# A minibinder against a LacI family regulator

The starting design is a 64-residue minibinder that lays a strand and a helix against its target, a LacI family DNA-binding transcriptional regulator from Phytoactinopolyspora endophytica.

Target sequence: MAADGAIAVVTIRDVAAHAEVSTATVSRVLNDDHHVRAHTAQRVRDAVLELKYVPNSVGRSLRRQRSALWALIIADIENPFLTGVTRGVEDVAQTNGYSVLLCNSDEDADKERHYLDIAEQSRVTGVLITPTSPVIDLHPLHSRKVPVVALDRPVPGDPSVDAVLVDSRGAARMA

Starting design: MEELTLRILAPRAPAERAEELPGLDPGDASLSEEDRRAAMALQVAEGAYDRNSRIREITVEPRD

The two are predicted to dock like this:
């Protein structure tokens, strides 16, 4: 590798390895959005200085050629539960540097396919979807390494998609 | 007070990195797609569902 770094870029993984912590810990220290013990935080900051690490999420985004967008494809924009989740998704996305492309499939499989195509064409960084079709082809997104996460319903027959589901144990509490 | 428990069904359970995942950038190309996806799922589970409820617990389970 060139010592001047003309073809080598110090990454967050390099910082993590140097500080002997995970990349998540490095991110937490640099973003100051989680509790990290002071000695651990100092190891990370020392690693940043020693390696001359420059956190440049904009530069990484341009290299990936991906928009700072999450696509959120919901099944029914009039469903108050999904609307509440939508507001929360937007808050989370914004905290992480992303805007949200909101798509309402209205429980229509053709609209769902249409919005999945738009998400790919828009080069979104990730897709959140409440699936409506019994068969969904996510291969175009998977082939481009776009993470897909299902909300409220799993994606049928696609083992590479995480699903965030509400436990049916619900709100029952002791009297 | 209403409380909510969430389940995350994941293709593989990255248990060794579960505490690290919420801080990862889903757009970081140096991370595996699996880690980016798990990070996004956890970020949403932790932050998006508490608008109307308190989140008591989030579990991560392998998908069958």
């Amino acid at each position: 590798m060139a010592a001047d770094g003309a073809i080598a870029v110090v990454t967050i993984r390099d910082v993590a390895a140097h500080a002997e912590v995970s990349t998540a810990t490095v991110s937490r220290v640099l973003n100051d959005d989680h509790h990290v013990r002071a000695h651990t935080a100092q190891r990370v900051r020392d690693a940043v200085l020693e390696l001359k690490y420059v956190p440049n999420s904009v530069g990484r985004s341009l290299r990936r050629q991906r928009s700072a967008l999450w696509a959120l494809i919901i099944a029914d924009i009039e469903n108050p539960f999904l609307t509440g989740v939508t507001r929360g998704v937007e808050d989370v996305a914004q905290t992480n540097g992303y805007s949200v492309l909101l798509c309402n499939s209205d429980e229509d499989a053709d609209k769902e396919r249409h919005y999945l195509d738009i998400a790919e064409q828009s080069r979104v960084t990730g897709v959140l979807i409440t699936p409506t079709s019994p068969v969904i082809d996510l291969h175009p997104l998977h082939s481009r390494k776009v993470p897909v996460v299902a909300l409220d319903r799993p994606v049928p027959g696609d083992p590479s998609v995480d699903a965030v589901l509400v436990d049916s144990r619900g709100a029952a509490r002791m009297a | 007070m209403e409380e909510l428990t969430l389940r995350i069904l994941a293709p593989r359970a990255p248990a060794e990195r579960a505490e690290e995942l919420p801080g990862l950038d889903p757009g970081d190309a140096s991370l595996s797609e699996e880690d980016r996806r798990a990070a996004m799922a956890l970020q949403v589970a932790e932050g998006a569902y508490d608008r109307n409820s308190r989140i008591r617990e989030i579990t991560v389970e392998p998908r069958d």

Binder strand residues T5, R7 and L9 form backbone hydrogen bonds with target D167, L165 and A163. On the binder's second helix, R37 makes a salt bridge with target D162, M40 lies among target W70, L128, P147 and V149, and R51 pairs with target D91. All structures and the effects of all changes are computed predictions, not measurements.

1. I8L with R63Y is predicted to be harmful. Either side chain at binder position 8 only grazes the target strand. Near the binder's C-terminus, tyrosine rests against target P159 and V161 but loses the arginine's hydrogen bond to the V155 backbone. That loss may matter, though the two changes cannot be separated.

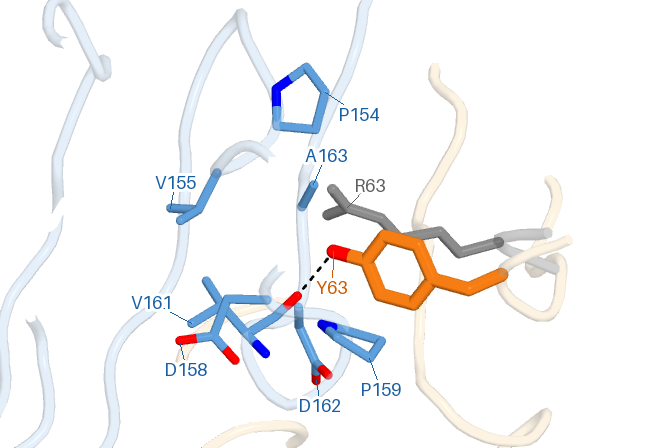
R63Y near target V155, P159 and V161, with the old side chain gray, the new one orange and target residues blue. Throughout, dashed lines are the polar contacts of just the one model drawn; a bond that most other predictions lack is treated as absent in the text.

2. With R51Y, the modelled interface deteriorates. The arginine lies against target G88 and forms a salt bridge with D91, despite the nearby positive charge of R87. The tyrosine candidate cannot be placed reliably, so blaming the missing charge pair is only an inference.

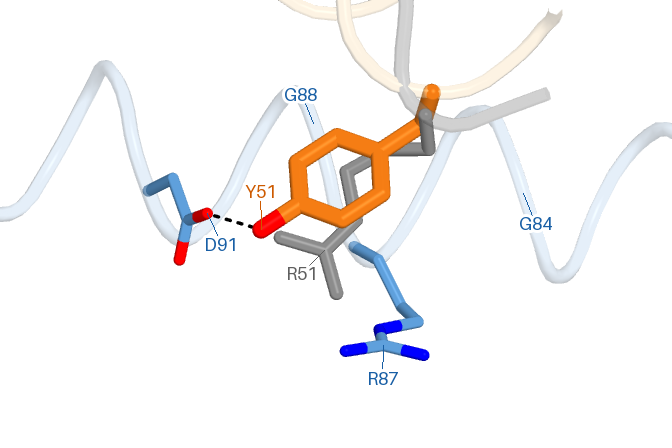
R51Y beside target G84, R87, G88 and D91.

3. L9G and A38F together are predicted to be very harmful. Binder L9 leans on target L165 and A38 just reaches D162, but the candidate's placement is uncertain. Glycine could loosen the strand, or phenylalanine could crowd the helix against the target.

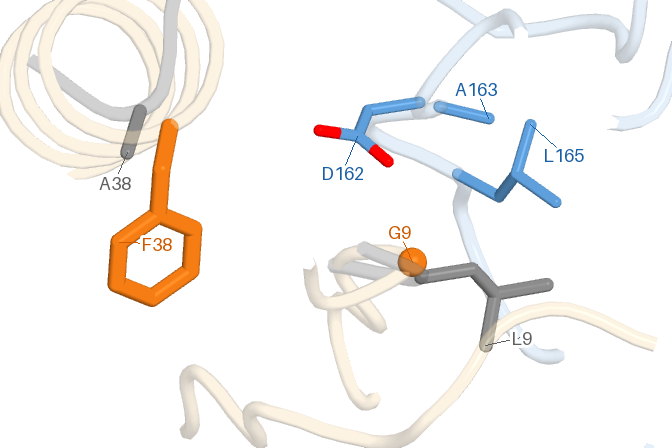
L9G and A38F with target D162, A163 and L165.

4. E3R makes the modelled interface deteriorate. The glutamate only brushes target G170, and the arginine finds no lasting partner. Binder R7 now comes close to target R169, so repulsion between these positive charges may contribute.

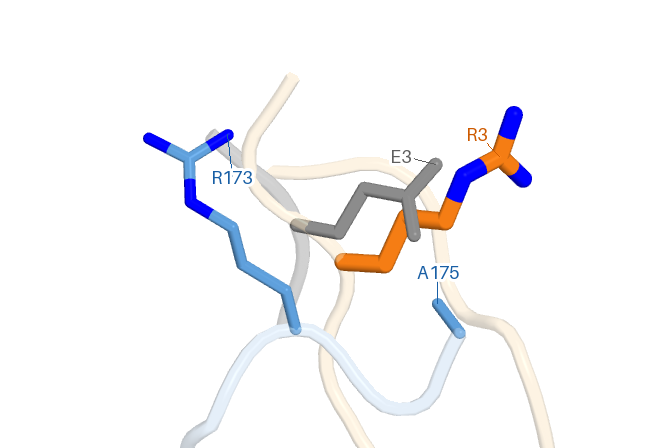
E3R with target R173 and A175.

5. With R37I and Y49K, the modelled interface improves. Isoleucine still touches target P147 and D162 but gives up the arginine's salt bridge and hydrogen bond. Lysine leaves the tyrosine's patch of target F81, V85 and V164, while binder L6 gains contact with V164. These contacts, mostly losses, do not readily explain the gain. Both changes enter the running best.

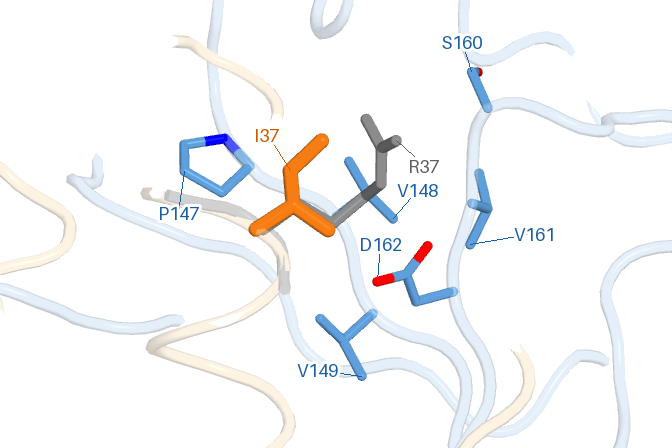
R37I among target P147, V148, S160 and D162.

6. Combining I8M and D28V is predicted to be very harmful. Binder I8 has only glancing contact with the target, whereas D28 forms a salt bridge with the target's R63. Valine cannot make that pairing, but with no dependable placement for this candidate the cause stays open.

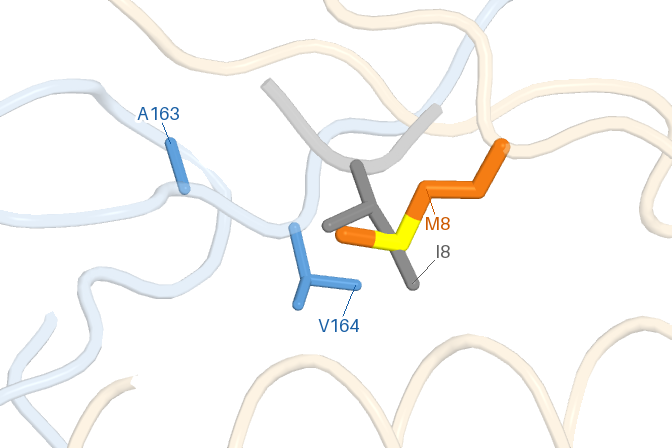
I8M beside target A163 and V164, with the candidate laid onto the earlier design's pose.

7. Under D28N and L31E, the modelled interface deteriorates sharply. The salt bridge to target R63 disappears, as does the leucine's faint contact with target R13 and T23. Binder D25 and G27 also lose their hydrogen bonds to target Y98, suggesting that one or both changes unsettle this loop.

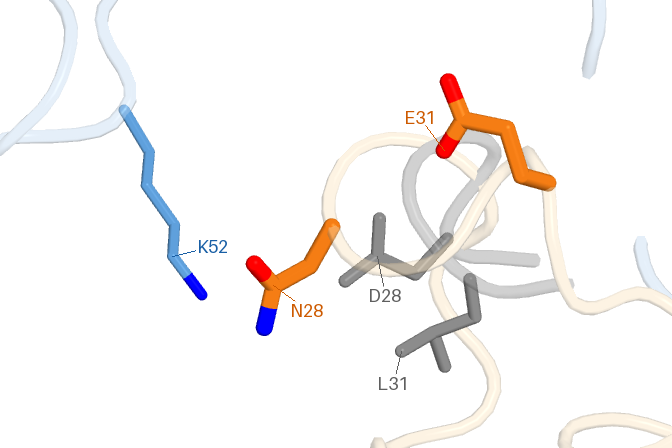
D28N and L31E near target K52, with the old binder laid onto the new pose.

8. E19Y with P26I is predicted to be harmless, leaving the modelled interface about level. Binder position 19 has no stable contact either way. Isoleucine keeps the proline's contact with target W70 and adds T125, while binder R63 loses its salt bridge to target D162. Gains and losses may cancel, and neither change is kept.

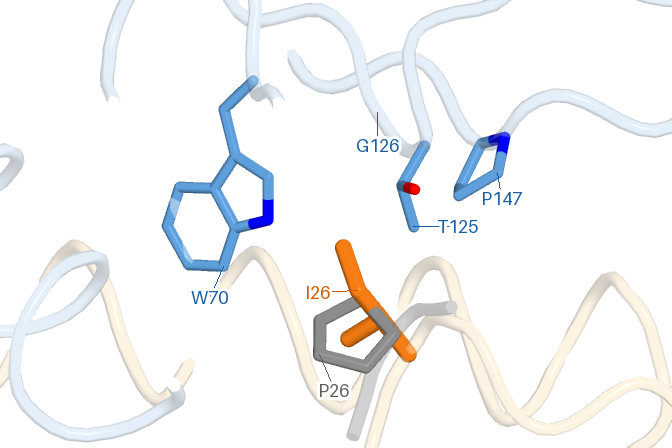
P26I with target W70, T125, G126 and P147.

9. I37R and Q43A are jointly predicted to be helpful. The restored arginine again spans target P147, V148 and S160 to D162, bonding to the S160 backbone and pairing with D162. Its long stem and charged tip seem suited to this partly nonpolar, partly acidic site. Alanine lightens the contact with target V92, and the backbone of binder A38 gains a hydrogen bond to D162. Neither change can take sole credit, and both join the running best.

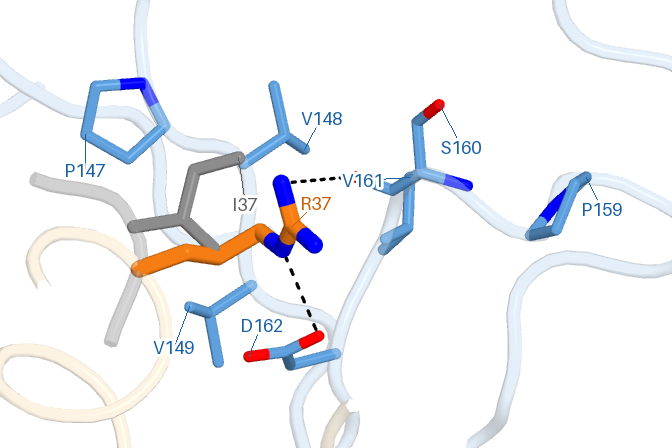
I37R among target P147, V148, S160, V161 and D162.

10. S30D plus R51Y makes the modelled interface deteriorate greatly. Binder position 30 has no settled partner before or after. Tyrosine spreads over target G84, R87 and G88 and hydrogen-bonds to D91, which may be a poor substitute for the arginine's salt bridge. Binder E33 also loses its charge pairing with target K145.

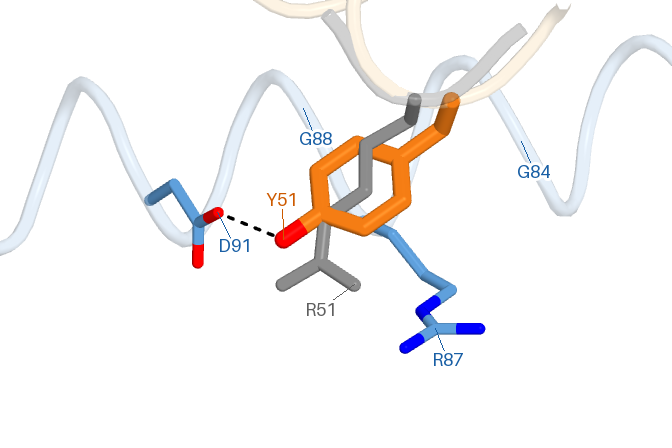
R51Y against target G84, R87, G88 and D91.

11. The pair P22A and K49Y is predicted to be harmful. The alanine merely skims target A24. Tyrosine returns to target F81, V85 and V164 and bonds to the D152 backbone, but binder L4 and L6 lose touch with target S168 and V164, respectively. The ring may be competing with the binder's own strand for this surface.

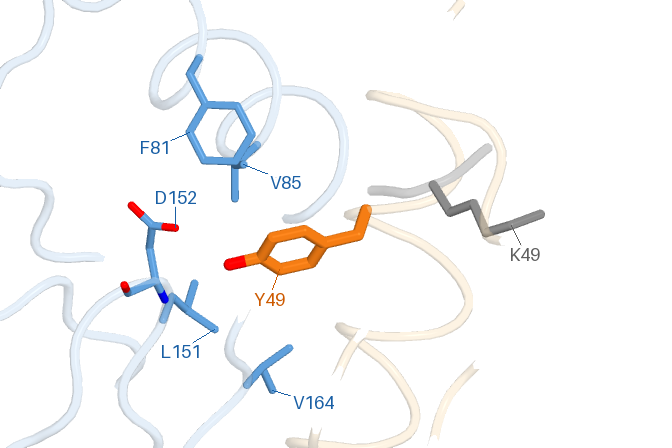
K49Y with target F81, V85, D152 and V164.

12. When L9E accompanies K49Y, the modelled interface deteriorates severely. Glutamate keeps the backbone bond to target A163 but sets a charge against nonpolar L165, a plausible penalty. This time tyrosine, like the lysine, holds no consistent contact, and binder L6 loses target V166.

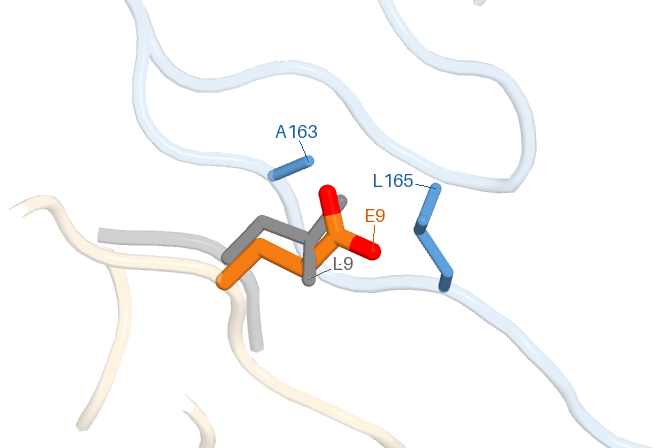
L9E beside target A163 and L165.

13. R51Y alone, now on the current running best, is predicted to be very harmful. As in candidate 10, tyrosine touches more of the target helix and trades the D91 salt bridge for a hydrogen bond. The setback therefore does not require S30D, and charge pairing appears to count for more here than broader contact.

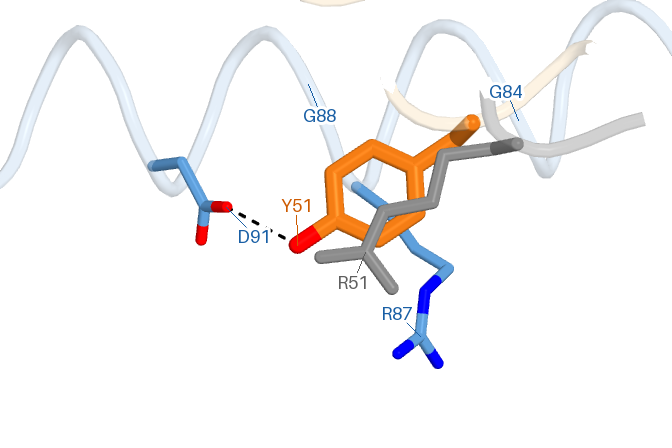
R51Y alongside target G84, R87, G88 and D91.

14. With P22A alone, the modelled interface improves, and the candidate becomes the running best. Neither proline nor alanine engages the target consistently, so the contacts offer no explanation, though the loop may benefit from a freer backbone. The result points to K49Y as the harmful part of candidate 11.

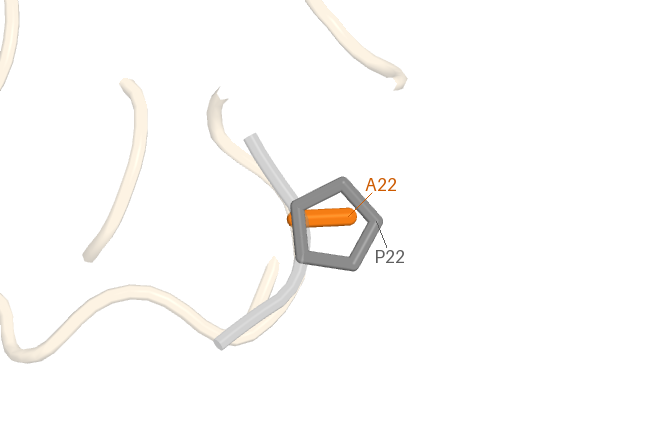
P22A, with no target residue close enough to be drawn.

15. T5I with M40I is predicted to be strongly harmful. Binder position 5 keeps its backbone bond to target D167 and adds contact with R169. At binder position 40, isoleucine retains target L128, P147 and V149 but misses W70 and G126. The longer, flexible methionine probably fills this hydrophobic patch better, although T5I may share the blame.

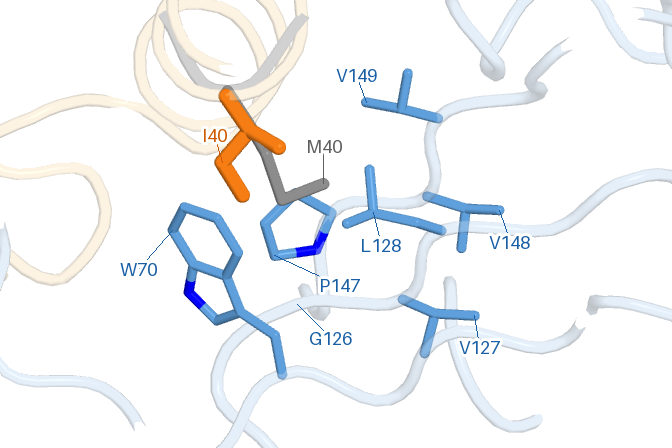
M40I among target W70, G126, L128, P147 and V149.

16. After A10R, the modelled interface deteriorates sharply. Alanine scarcely meets target D162, while arginine forms a salt bridge with it. However, the binder shifts, and its A38 and R63 lose their own bonds to D162. The new arginine seems to displace existing partners of an already well-occupied aspartate.

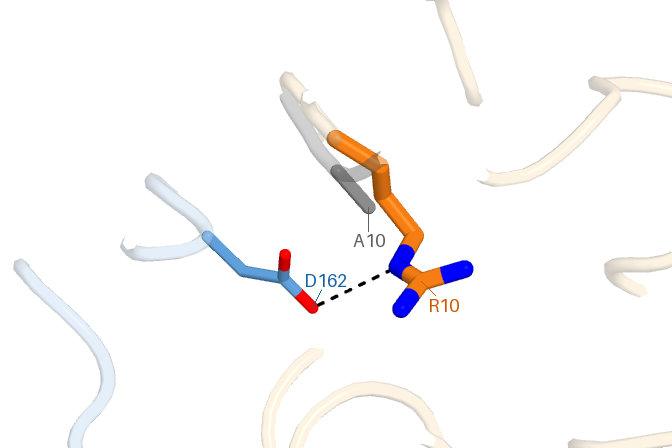
A10R at target D162, with the old binder laid onto the new pose.

17. L9R and G47A together are predicted to be harmful. Arginine preserves the backbone bond to target A163 but loses the leucine's close fit against A163 and L165. Alanine settles against target G88, which glycine hardly reached. The lost nonpolar contact is a plausible cause, though it is not isolated.

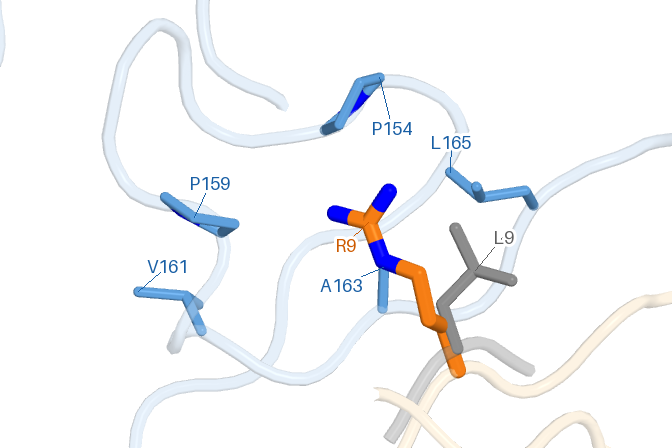
L9R with target P159, V161, A163 and L165.

18. With R7D and A48F, the modelled interface deteriorates greatly. Aspartate maintains the backbone bond to target L165 but puts a negative charge beside target D167. Phenylalanine extends the alanine's contact with target V85 to F81 and G84. Repulsion, excess bulk or both could be responsible.

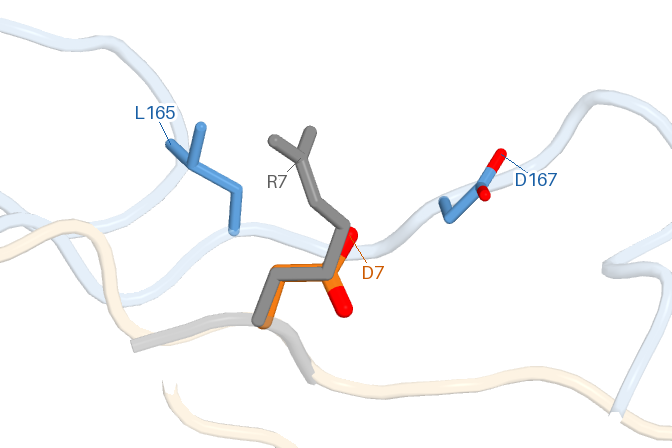
R7D beside target L165 and D167, with the old binder laid onto the new pose.

The overall best is candidate 14, which differs from the start by P22A, Q43A and Y49K. Its modelled interface is greatly improved over the starting one and is predicted with confidence.

Final design: MEELTLRILAPRAPAERAEELAGLDPGDASLSEEDRRAAMALAVAEGAKDRNSRIREITVEPRD

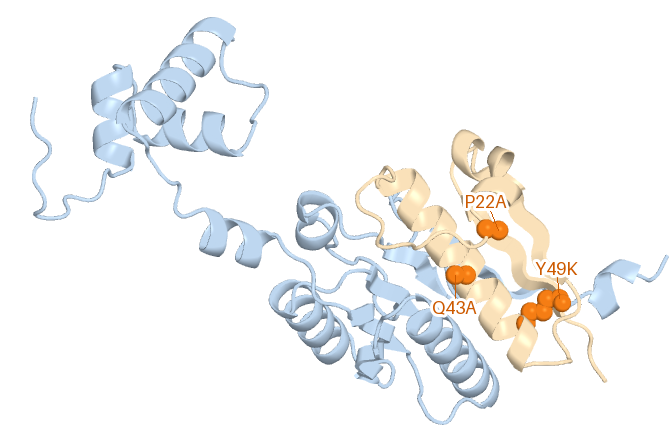
The final complex, with the target pale blue, the binder pale orange and the side chains from P22A, Q43A and Y49K as orange spheres.

The predictions favor a binder whose strand pairs with target A163 to D167 through backbone bonds at positions 5, 7 and 9. Leucine appears to suit position 9, beside target L165: glycine, glutamate and arginine all fare worse, though each comes with a second change. On the binder helix, they favor arginine at 37 for target D162, a long hydrophobic methionine at 40 for the patch around target W70 and L128, and arginine at 51 for target D91. Of these three positions, only 51 is tested alone. They also favor alanine over proline at binder position 22 and accommodate alanine at 43.

The predictions argue against tyrosine at binder position 51, and probably at 49, and against an extra arginine at 10 competing for target D162. More tentatively, they disfavor an acidic residue at 7 and the removal of aspartate at 28. Overall, they favor keeping the existing charge pairs and nonpolar fit over adding larger side chains that simply touch more of the target.